User: The target is a cupin domain-containing protein from Betaproteobacteria.

Target sequence: MDDYQAAFESRYAEGRPSFFAVTGPLPLTGRTDTVLAATPAMTVILKGYAESGENTLHAHTDEDHVFVVLQGEANFHGPHGELKTIGPLHGVMMPRGTFYRFRASPGQPLVMLRIGAAAVEGGNMFARIGIDGREMAGNSKENQHEEPVLSGEFFGPR

Starting binder: MVLELLRVPVTIIKGKYYIVFQFKFLDSDKDIVAMTSDIDIYEVRKFEEGKIYRVYADKNGHYYDIYKIEKLQ

Structure prediction before any mutation:
Amino acid sequence: MDDYQAAFESRYAEGRPSFFAVTGPLPLTGRTDTVLAATPAMTVILKGYAESGENTLHAHTDEDHVFVVLQGEANFHGPHGELKTIGPLHGVMMPRGTFYRFRASPGQPLVMLRIGAAAVEGGNMFARIGIDGREMAGNSKENQHEEPVLSGEFFGPR
Amino acid sequence: MVLELLRVPVTIIKGKYYIVFQFKFLDSDKDIVAMTSDIDIYEVRKFEEGKIYRVYADKNGHYYDIYKIEKLQ
């Protein structure tokens, strides 16, 4: 079972409202994906980036998704160069098939709310392709035994 | 340690899930972050925010690695 799938299933709102705080641990290095809420058709994820970002142009073939910046700044690029830098309380809609990458500005960790919705019946919301049209690998199982590095800080309300 | 549970998110790091705990000390506003991947993720709902736990953990830099946790109240 994919750990992402298990994490989403642990938060499924099956037949009732699921209330959540927008909160999660901040990374010291790398990134974190905190699952706040989900259904089989929609995910709500709090993303933390200590540095870098999504460094390679990619597109989600089977998902429309939104980023809303809550802290820090995200510098978005498309296939033809820079698109826009956005900061807190600004967002971007990424329809299925849109190629993008982004980097966090130096300083504060980048924290974003990511909301994704299934865009293709019978599709795979996790599917990503690179600019060459090939499916991009996610984190491999080899990486799963590496120790996480958290800052000891949380984003959001106590 | 004896701590109050504030939050218990489920977080993916490098493709692996962790149950992450934000605890606070009973006699101060100091928080700690602790985590484990050894608890079945479907047991996460049994943890209750605001309740008191005894947490057995090793410090790992800026956070703690839990090896045992017990609800006290």
């Amino acid at each position: 079972m994919d750990d992402y799938q298990a994490a989403f299933e642990s938060r499924y709102a099956e037949g009732r409202p699921s209330f959540f705080a927008v909160t999660g641990p901040l990374p010291l290095t790398g990134r974190t994906d905190t699952v706040l809420a989900a259904t089989p058709a929609m995910t709500v994820i709090l993303k933390g980036y200590a540095e870098s970002g999504e460094n390679t142009l990619h597109a989600h073939t089977d998902e429309d998704h939104v980023f809303v910046v809550l802290q820090g700044e995200a510098n978005f690029h498309g296939p033809h160069g820079e698109l826009k830098t956005i900061g807190p309380l600004h967002g971007v809609m990424m329809p299925r098939g849109t190629f993008y990458r982004f980097r966090a500005s130096p300083g504060q960790p980048l924290v974003m709310l990511r909301i994704g919705a299934a865009a293709v019946e019978g599709g795979n919301m996790f599917a990503r392709i690179g600019i060459d049209g090939r499916e991009m690998a996610g984190n491999s199982k080899e990486n799963q035994h590496e120790e996480p590095v958290l800052s000891g800080e949380f984003f959001g309300p106590r | 340690m004896v701590l109050e549970l504030l939050r218990v998110p489920v977080t993916i790091i490098k493709g692996k899930y962790y149950i992450v705990f934000q605890f606070k000390f009973l006699d101060s506003d100091k928080d700690i972050v602790a985590m484990t991947s050894d608890i079945d993720i479907y047991e996460v709902r049994k943890f209750e925010e605001g309740k008191i736990y005894r947490v057995y953990a090793d410090k790992n830099g800026h956070y703690y690695d839990i090896y045992k946790i017990e609800k006290l109240q």

Model: Every structure and outcome here is a model's prediction about the interface, not a laboratory measurement.

User: With the starting binder as the reference, what does K14→R do? This loop lysine only grazes target N143, Q144, E146 and E147.

Model: By the model, the mutant is about as likely to bind. Arginine forms a salt bridge with target E146 and hydrogen bonds to the backbone of N143, E146 and E147. Polar contacts on a loop may gain little over contacts with water. The reference stays.

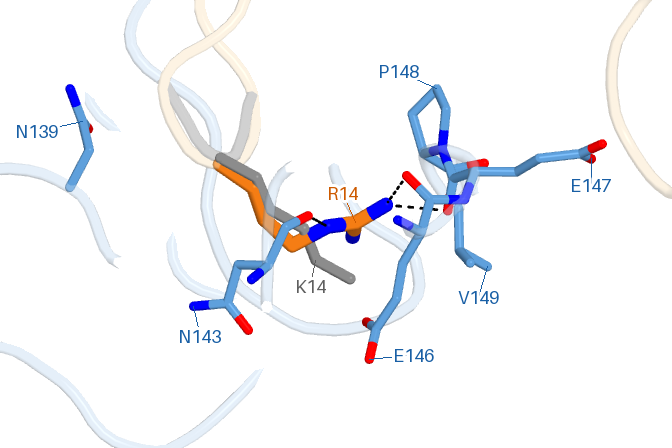
K14→R near target N143, E146 and E147, with the old side chain gray, the new one orange and target residues blue. The close-ups each come from a single predicted structure, whose polar contacts are dashed; only those that persist from model to model count as bonds in the text.

User: What about Q22→N + V33→F? Both residues rest on target F154, and V33 also meets G152.

Model: The predicted chance of binding hardly moves, so neither is kept. Binder N22 still touches target F154, while F33 reaches further, to P25 and L150. Losses elsewhere, including binder Y63's hydrogen bond to target P148, may offset the extra packing.

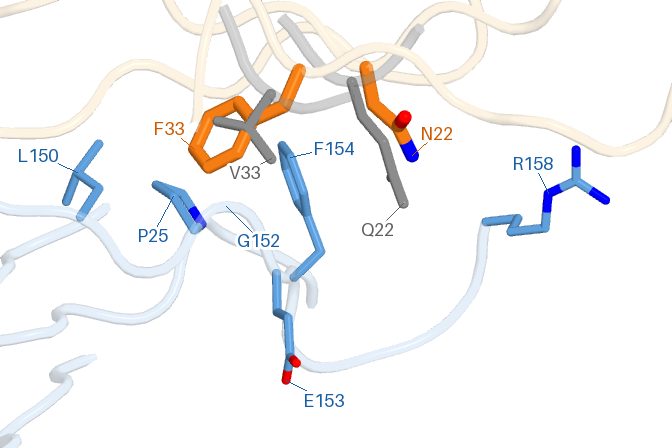
Q22→N + V33→F beside target P25, L150, G152 and F154.

User: And T11→H + K14→Y? Binder T11 packs against target P25, T32 and T34 and hydrogen bonds to T34, while K14 has only its glancing contacts.

Model: This mutant is far less likely to bind, by the model. Binder H11 shifts to target T32 and D33, giving up P25 and T34, and Y14 lies against E146 and E147. Binder I13 also loses target T32 and L150. Histidine may fit poorly where a small threonine sat, though the pair's effects cannot be separated.

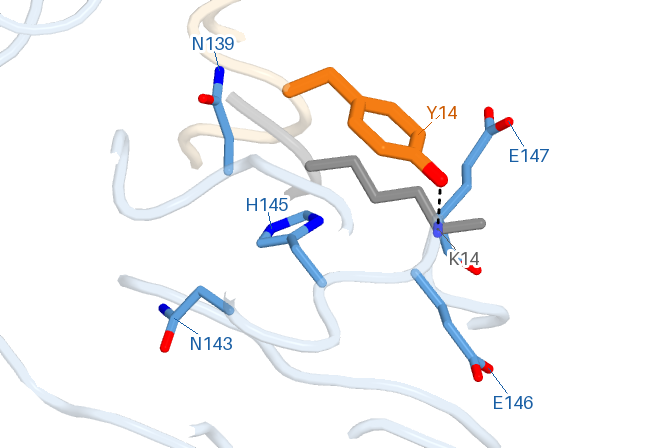
K14→Y near target N143, E146 and E147.

User: How does P9→H fare? The proline sits in the binder's first strand, against target P25 and F154.

Model: The model finds it more likely to bind, and it becomes the reference. Histidine keeps both contacts and adds target T23, G24 and T34. The broader contact may help, as may removing proline, which restricts the backbone and often suits a strand poorly.

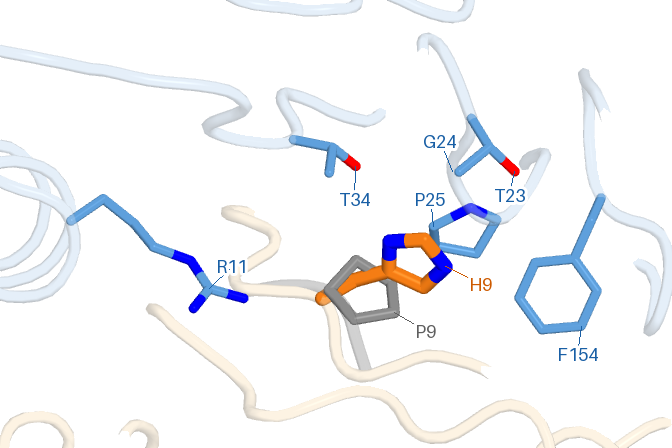
P9→H among target T23, G24, P25, T34 and F154.

User: What happens with H9→N + H62→N? Binder H9 has the contacts just described, and H62 touches target S151 from a loop.

Model: Binding is predicted to be about equally likely. Binder N9 packs against target P25 and T34 and hydrogen bonds to the T23 backbone, while N62 still meets S151. Neither histidine ring seems essential. The reference keeps both histidines.

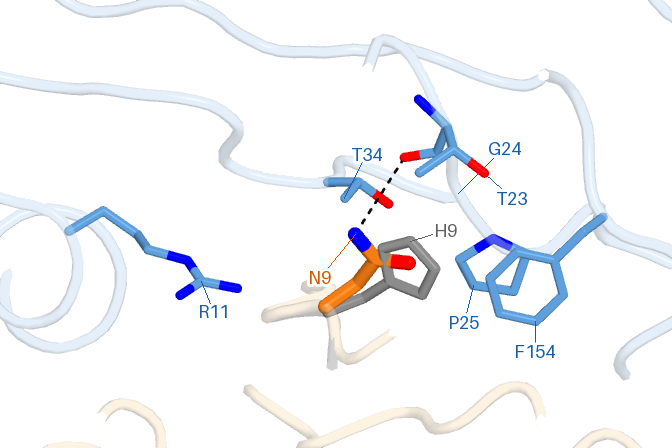
H9→N near target T23, P25 and T34.

User: And R7→V + I41→W? Binder R7 lies against target T23 and R158, hydrogen bonding to the R158 backbone. I41, in the binder's helix, rests on target A6 and S10.

Model: The modelled likelihood of binding falls sharply. Valine retains only packing with target R158, and tryptophan finds no stable contact. Binder Y42 also loses target E9, and D29 its salt bridge with R158. Valine probably lacks the reach, and tryptophan may be too bulky between the helices, but either could drive the drop.

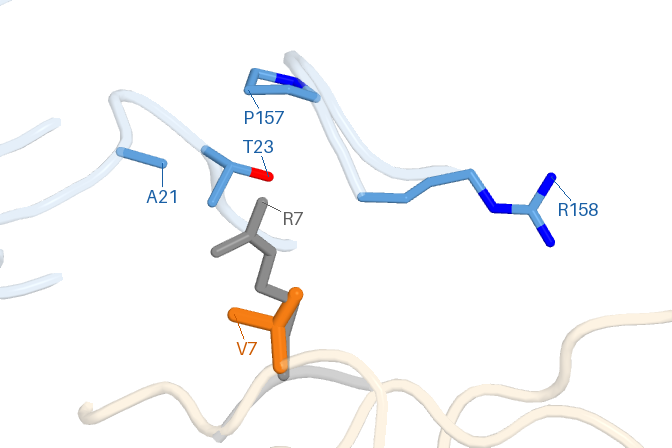
R7→V near target T23 and R158.

User: What does H9→N do alone, replacing the histidine that covers target T23, G24, P25, T34 and F154?

Model: The model sees no real difference in the chance of binding, and H9 stays. Asparagine packs against just target P25 and T34. Since it does as well with less contact, the earlier gain plausibly came from removing proline or reaching T34, more than from the ring itself.

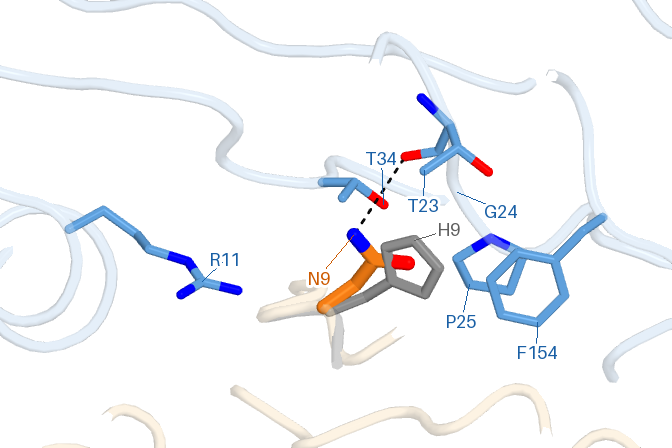
H9→N on its own, beside target P25, T34 and F154.

User: How about I32→M? This residue in the binder's third strand only brushes target F154.

Model: It is neither more nor less likely to bind, by the model. Methionine makes no lasting target contact, so the position probably contributes little to the interface. The reference is unchanged.

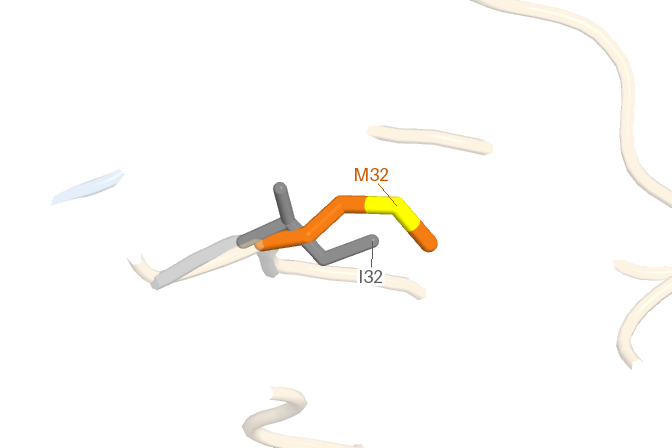
I32→M, with no target residue close enough to be drawn.

User: And L6→I, where the binder's leucine leans on target R158?

Model: The predicted odds of binding stay level, and L6 remains. Isoleucine also packs against target R158, as might be expected of a similar hydrophobic side chain. Binder D29 loses its salt bridge to R158, which suggests that bridge is dispensable.

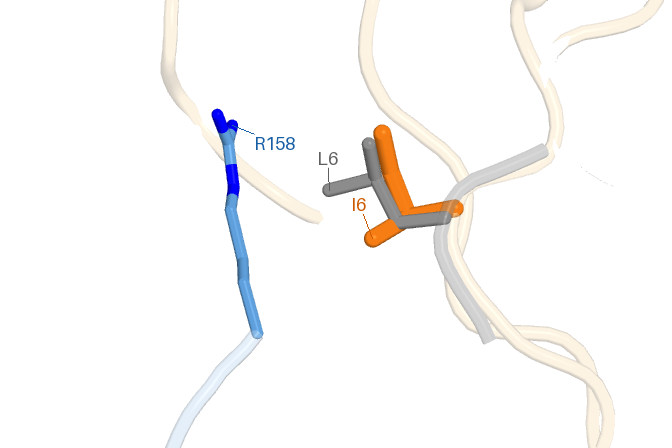
L6→I next to target R158.

User: What comes of K16→A? This lysine in the binder's second strand makes only faint contact with target D3 and Q144.

Model: The model rates it about as likely to bind. Alanine just skims target D3, and binder N60 gains a hydrogen bond to target E147. The lysine's charge appears to matter little, and the mutation is not carried forward.

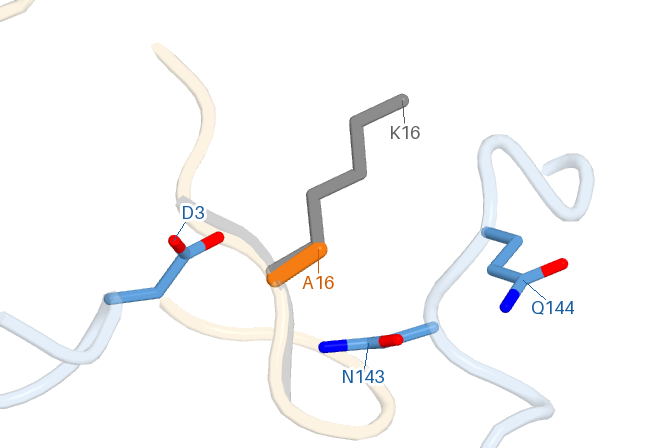
K16→A near target D3 and Q144.

User: What about V10→R + Y63→D? Binder V10 packs against target A7 and R11 and pairs its backbone with V35. Y63 rests on target L150 and hydrogen bonds to the P148 backbone.

Model: That mutant is less likely to bind, by the model. Binder R10 keeps the backbone pairing and hydrogen bonds to target S10, but leaves A7 and brings positive charge close to R11. Binder V8 loses its hydrogen bond to that arginine, and D63 no longer bonds to target P148. Both charge repulsion and the lost bonds could contribute.

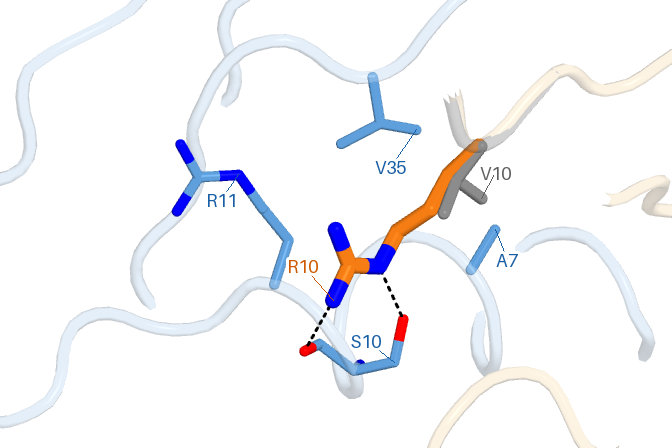
V10→R among target A7, S10, R11 and V35.

User: And K16→L, at the lysine that grazes target D3 and Q144?

Model: Again the computed likelihood of binding is essentially unchanged, so K16 stays. Leucine packs against target Q144, and binder N60 bonds to target E147. With lysine, alanine and leucine all comparable, this looks like a tolerant edge position.

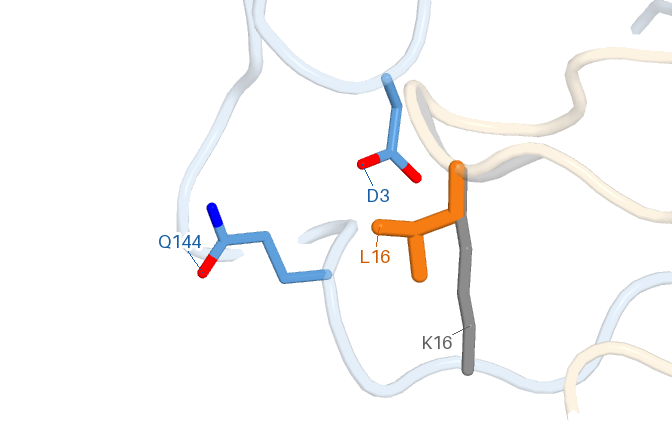
K16→L beside target D3 and Q144.

User: How does Y17→F + D29→G turn out? Binder Y17 packs against target D3 and A6, with a backbone hydrogen bond to D3. D29 has a salt bridge and a backbone hydrogen bond with target R158.

Model: Binding becomes less likely in the prediction. Binder F17 keeps only its packing on target D3. G29 retains the backbone bond but cannot form the salt bridge, and binder K24 now lies near the like-charged target R158. Other mutants lose that bridge harmlessly, so the weaker helix contact or glycine's flexibility may matter more.

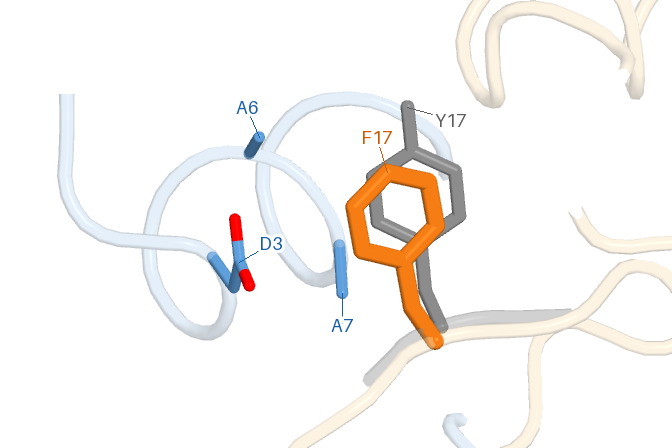
Y17→F near target D3, A6 and A7.

User: What of I13→S + M35→H? Both binder residues pack against target P148 and L150, and I13 also touches T32.

Model: By the model, this one is much less likely to bind. Serine trades its packing for a hydrogen bond to the target R31 backbone, and histidine holds only P148. Putting polar side chains in both places probably leaves this hydrophobic patch poorly covered.

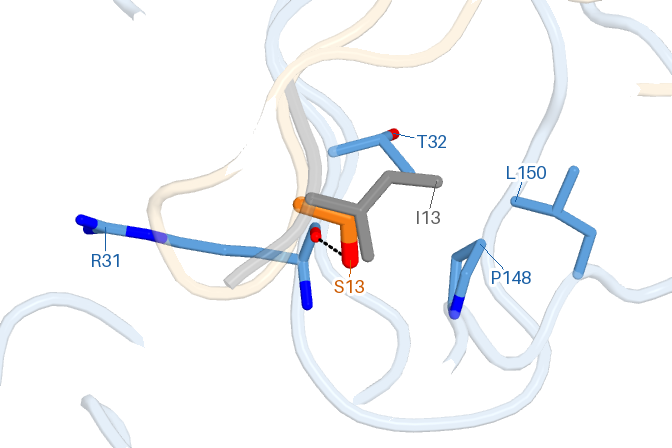
I13→S near target R31, T32, P148 and L150.

User: And Q22→R + Y63→Q? Binder Q22 rests on target F154, while Y63 packs against L150 and hydrogen bonds to the P148 backbone.

Model: The pair makes binding more likely, by the model, and gives the new reference. Binder Q63 hydrogen bonds to the backbone of both target P148 and L150. R22 packs against target F154 and R158, despite sharing the latter's charge. Glutamine's amide may suit the exposed loop backbone, and arginine's length may add packing, but neither is tested alone.

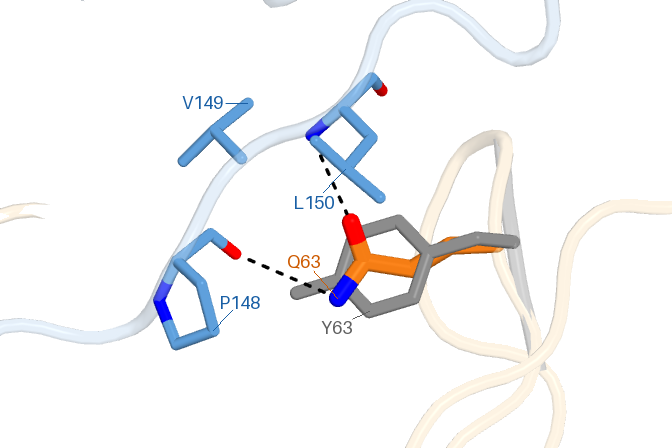
Y63→Q alongside target P148, V149 and L150.

User: What does R7→V + V8→Y do? Binder R7 still contacts target T23 and R158, and V8 makes a backbone hydrogen bond to R11.

Model: The predicted chance of binding drops steeply. Valine has no stable target contact, tyrosine scarcely reaches target R11, and binder L6 loses target R158. This stretch of strand seems to loosen. Both mutants carrying R7→V fare far worse, which implicates it, although it always comes with another mutation.

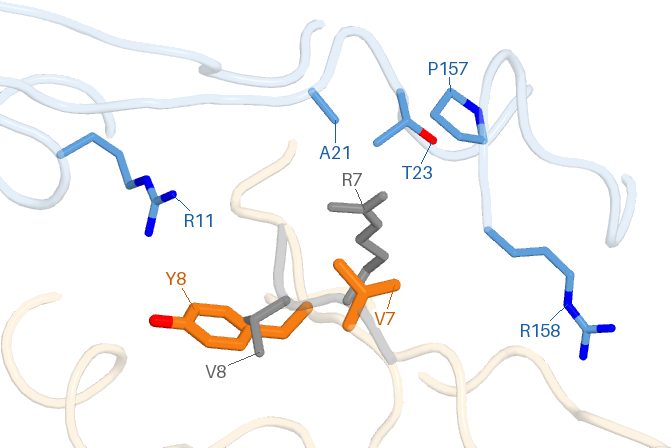
R7→V + V8→Y near target R11, T23 and R158.

User: How about Y18→W + M35→I? Both binder residues lie against target P148, and M35 also reaches L150.

Model: The model puts it on a par with the reference for likelihood of binding, so it is not kept. Both new side chains pack against target P148, though isoleucine misses L150. Hydrophobic replacements seem tolerated here, and losing that L150 contact is probably not enough to explain the drop with I13→S + M35→H.

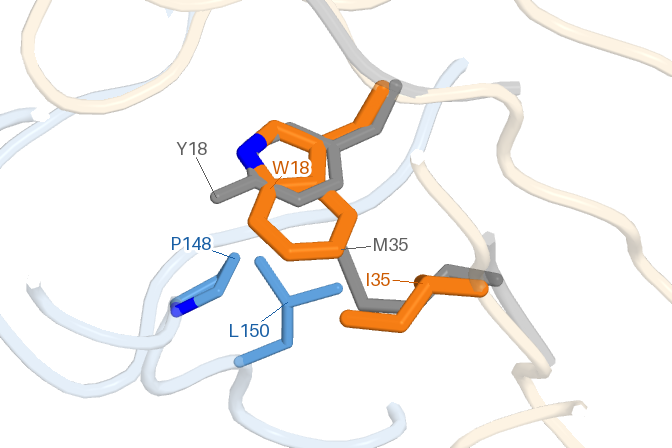
Y18→W + M35→I beside target P148 and L150.

User: Which design is best overall?

Model: It carries P9→H + Q22→R + Y63→Q. By the model, it is far more likely to bind than the starting design, and its interface is confidently predicted.

Final binder: MVLELLRVHVTIIKGKYYIVFRFKFLDSDKDIVAMTSDIDIYEVRKFEEGKIYRVYADKNGHQYDIYKIEKLQ

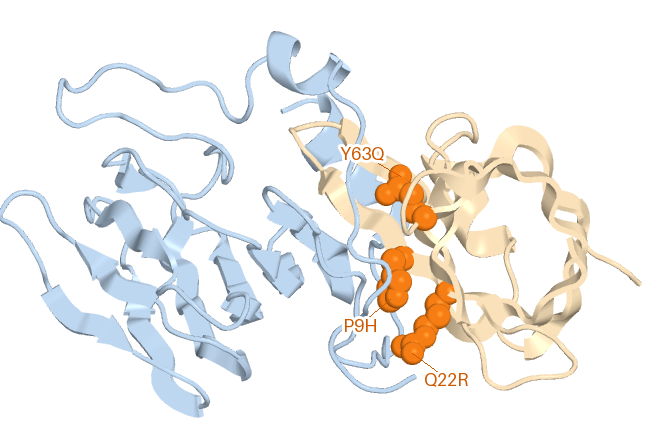
The whole final complex, with the target pale blue, the binder pale orange and side chains that differ from the start as orange spheres.

User: What does this target want from a binder?

Model: The predictions favor a first strand that pairs with target D33 and V35 through the backbone of binder I12 and V10, whose hydrophobic side chains face the target's first helix. Along that strand, they favor a long arginine at 7, histidine or asparagine over proline at 9, and a small threonine at 11 bonding to target T34.

They also favor hydrophobic packing at binder 13, 18 and 35 around target P148 and L150, and at 33 against F154. Binder Y17, I41 and Y42 line the target helix. Glutamine at 63, bonding to the target's loop backbone, is favored together with arginine at 22. Binder positions 16 and 32 look tolerant, and extra polar contacts at 14 bring no predicted gain.

The changes to avoid all come from paired mutations, so individual blame is uncertain: shortening binder R7, adding bulk at 8, 11 or 41, placing positive charge at 10 beside target R11 or aspartate at 63, combining Y17→F + D29→G, and making 13 and 35 polar.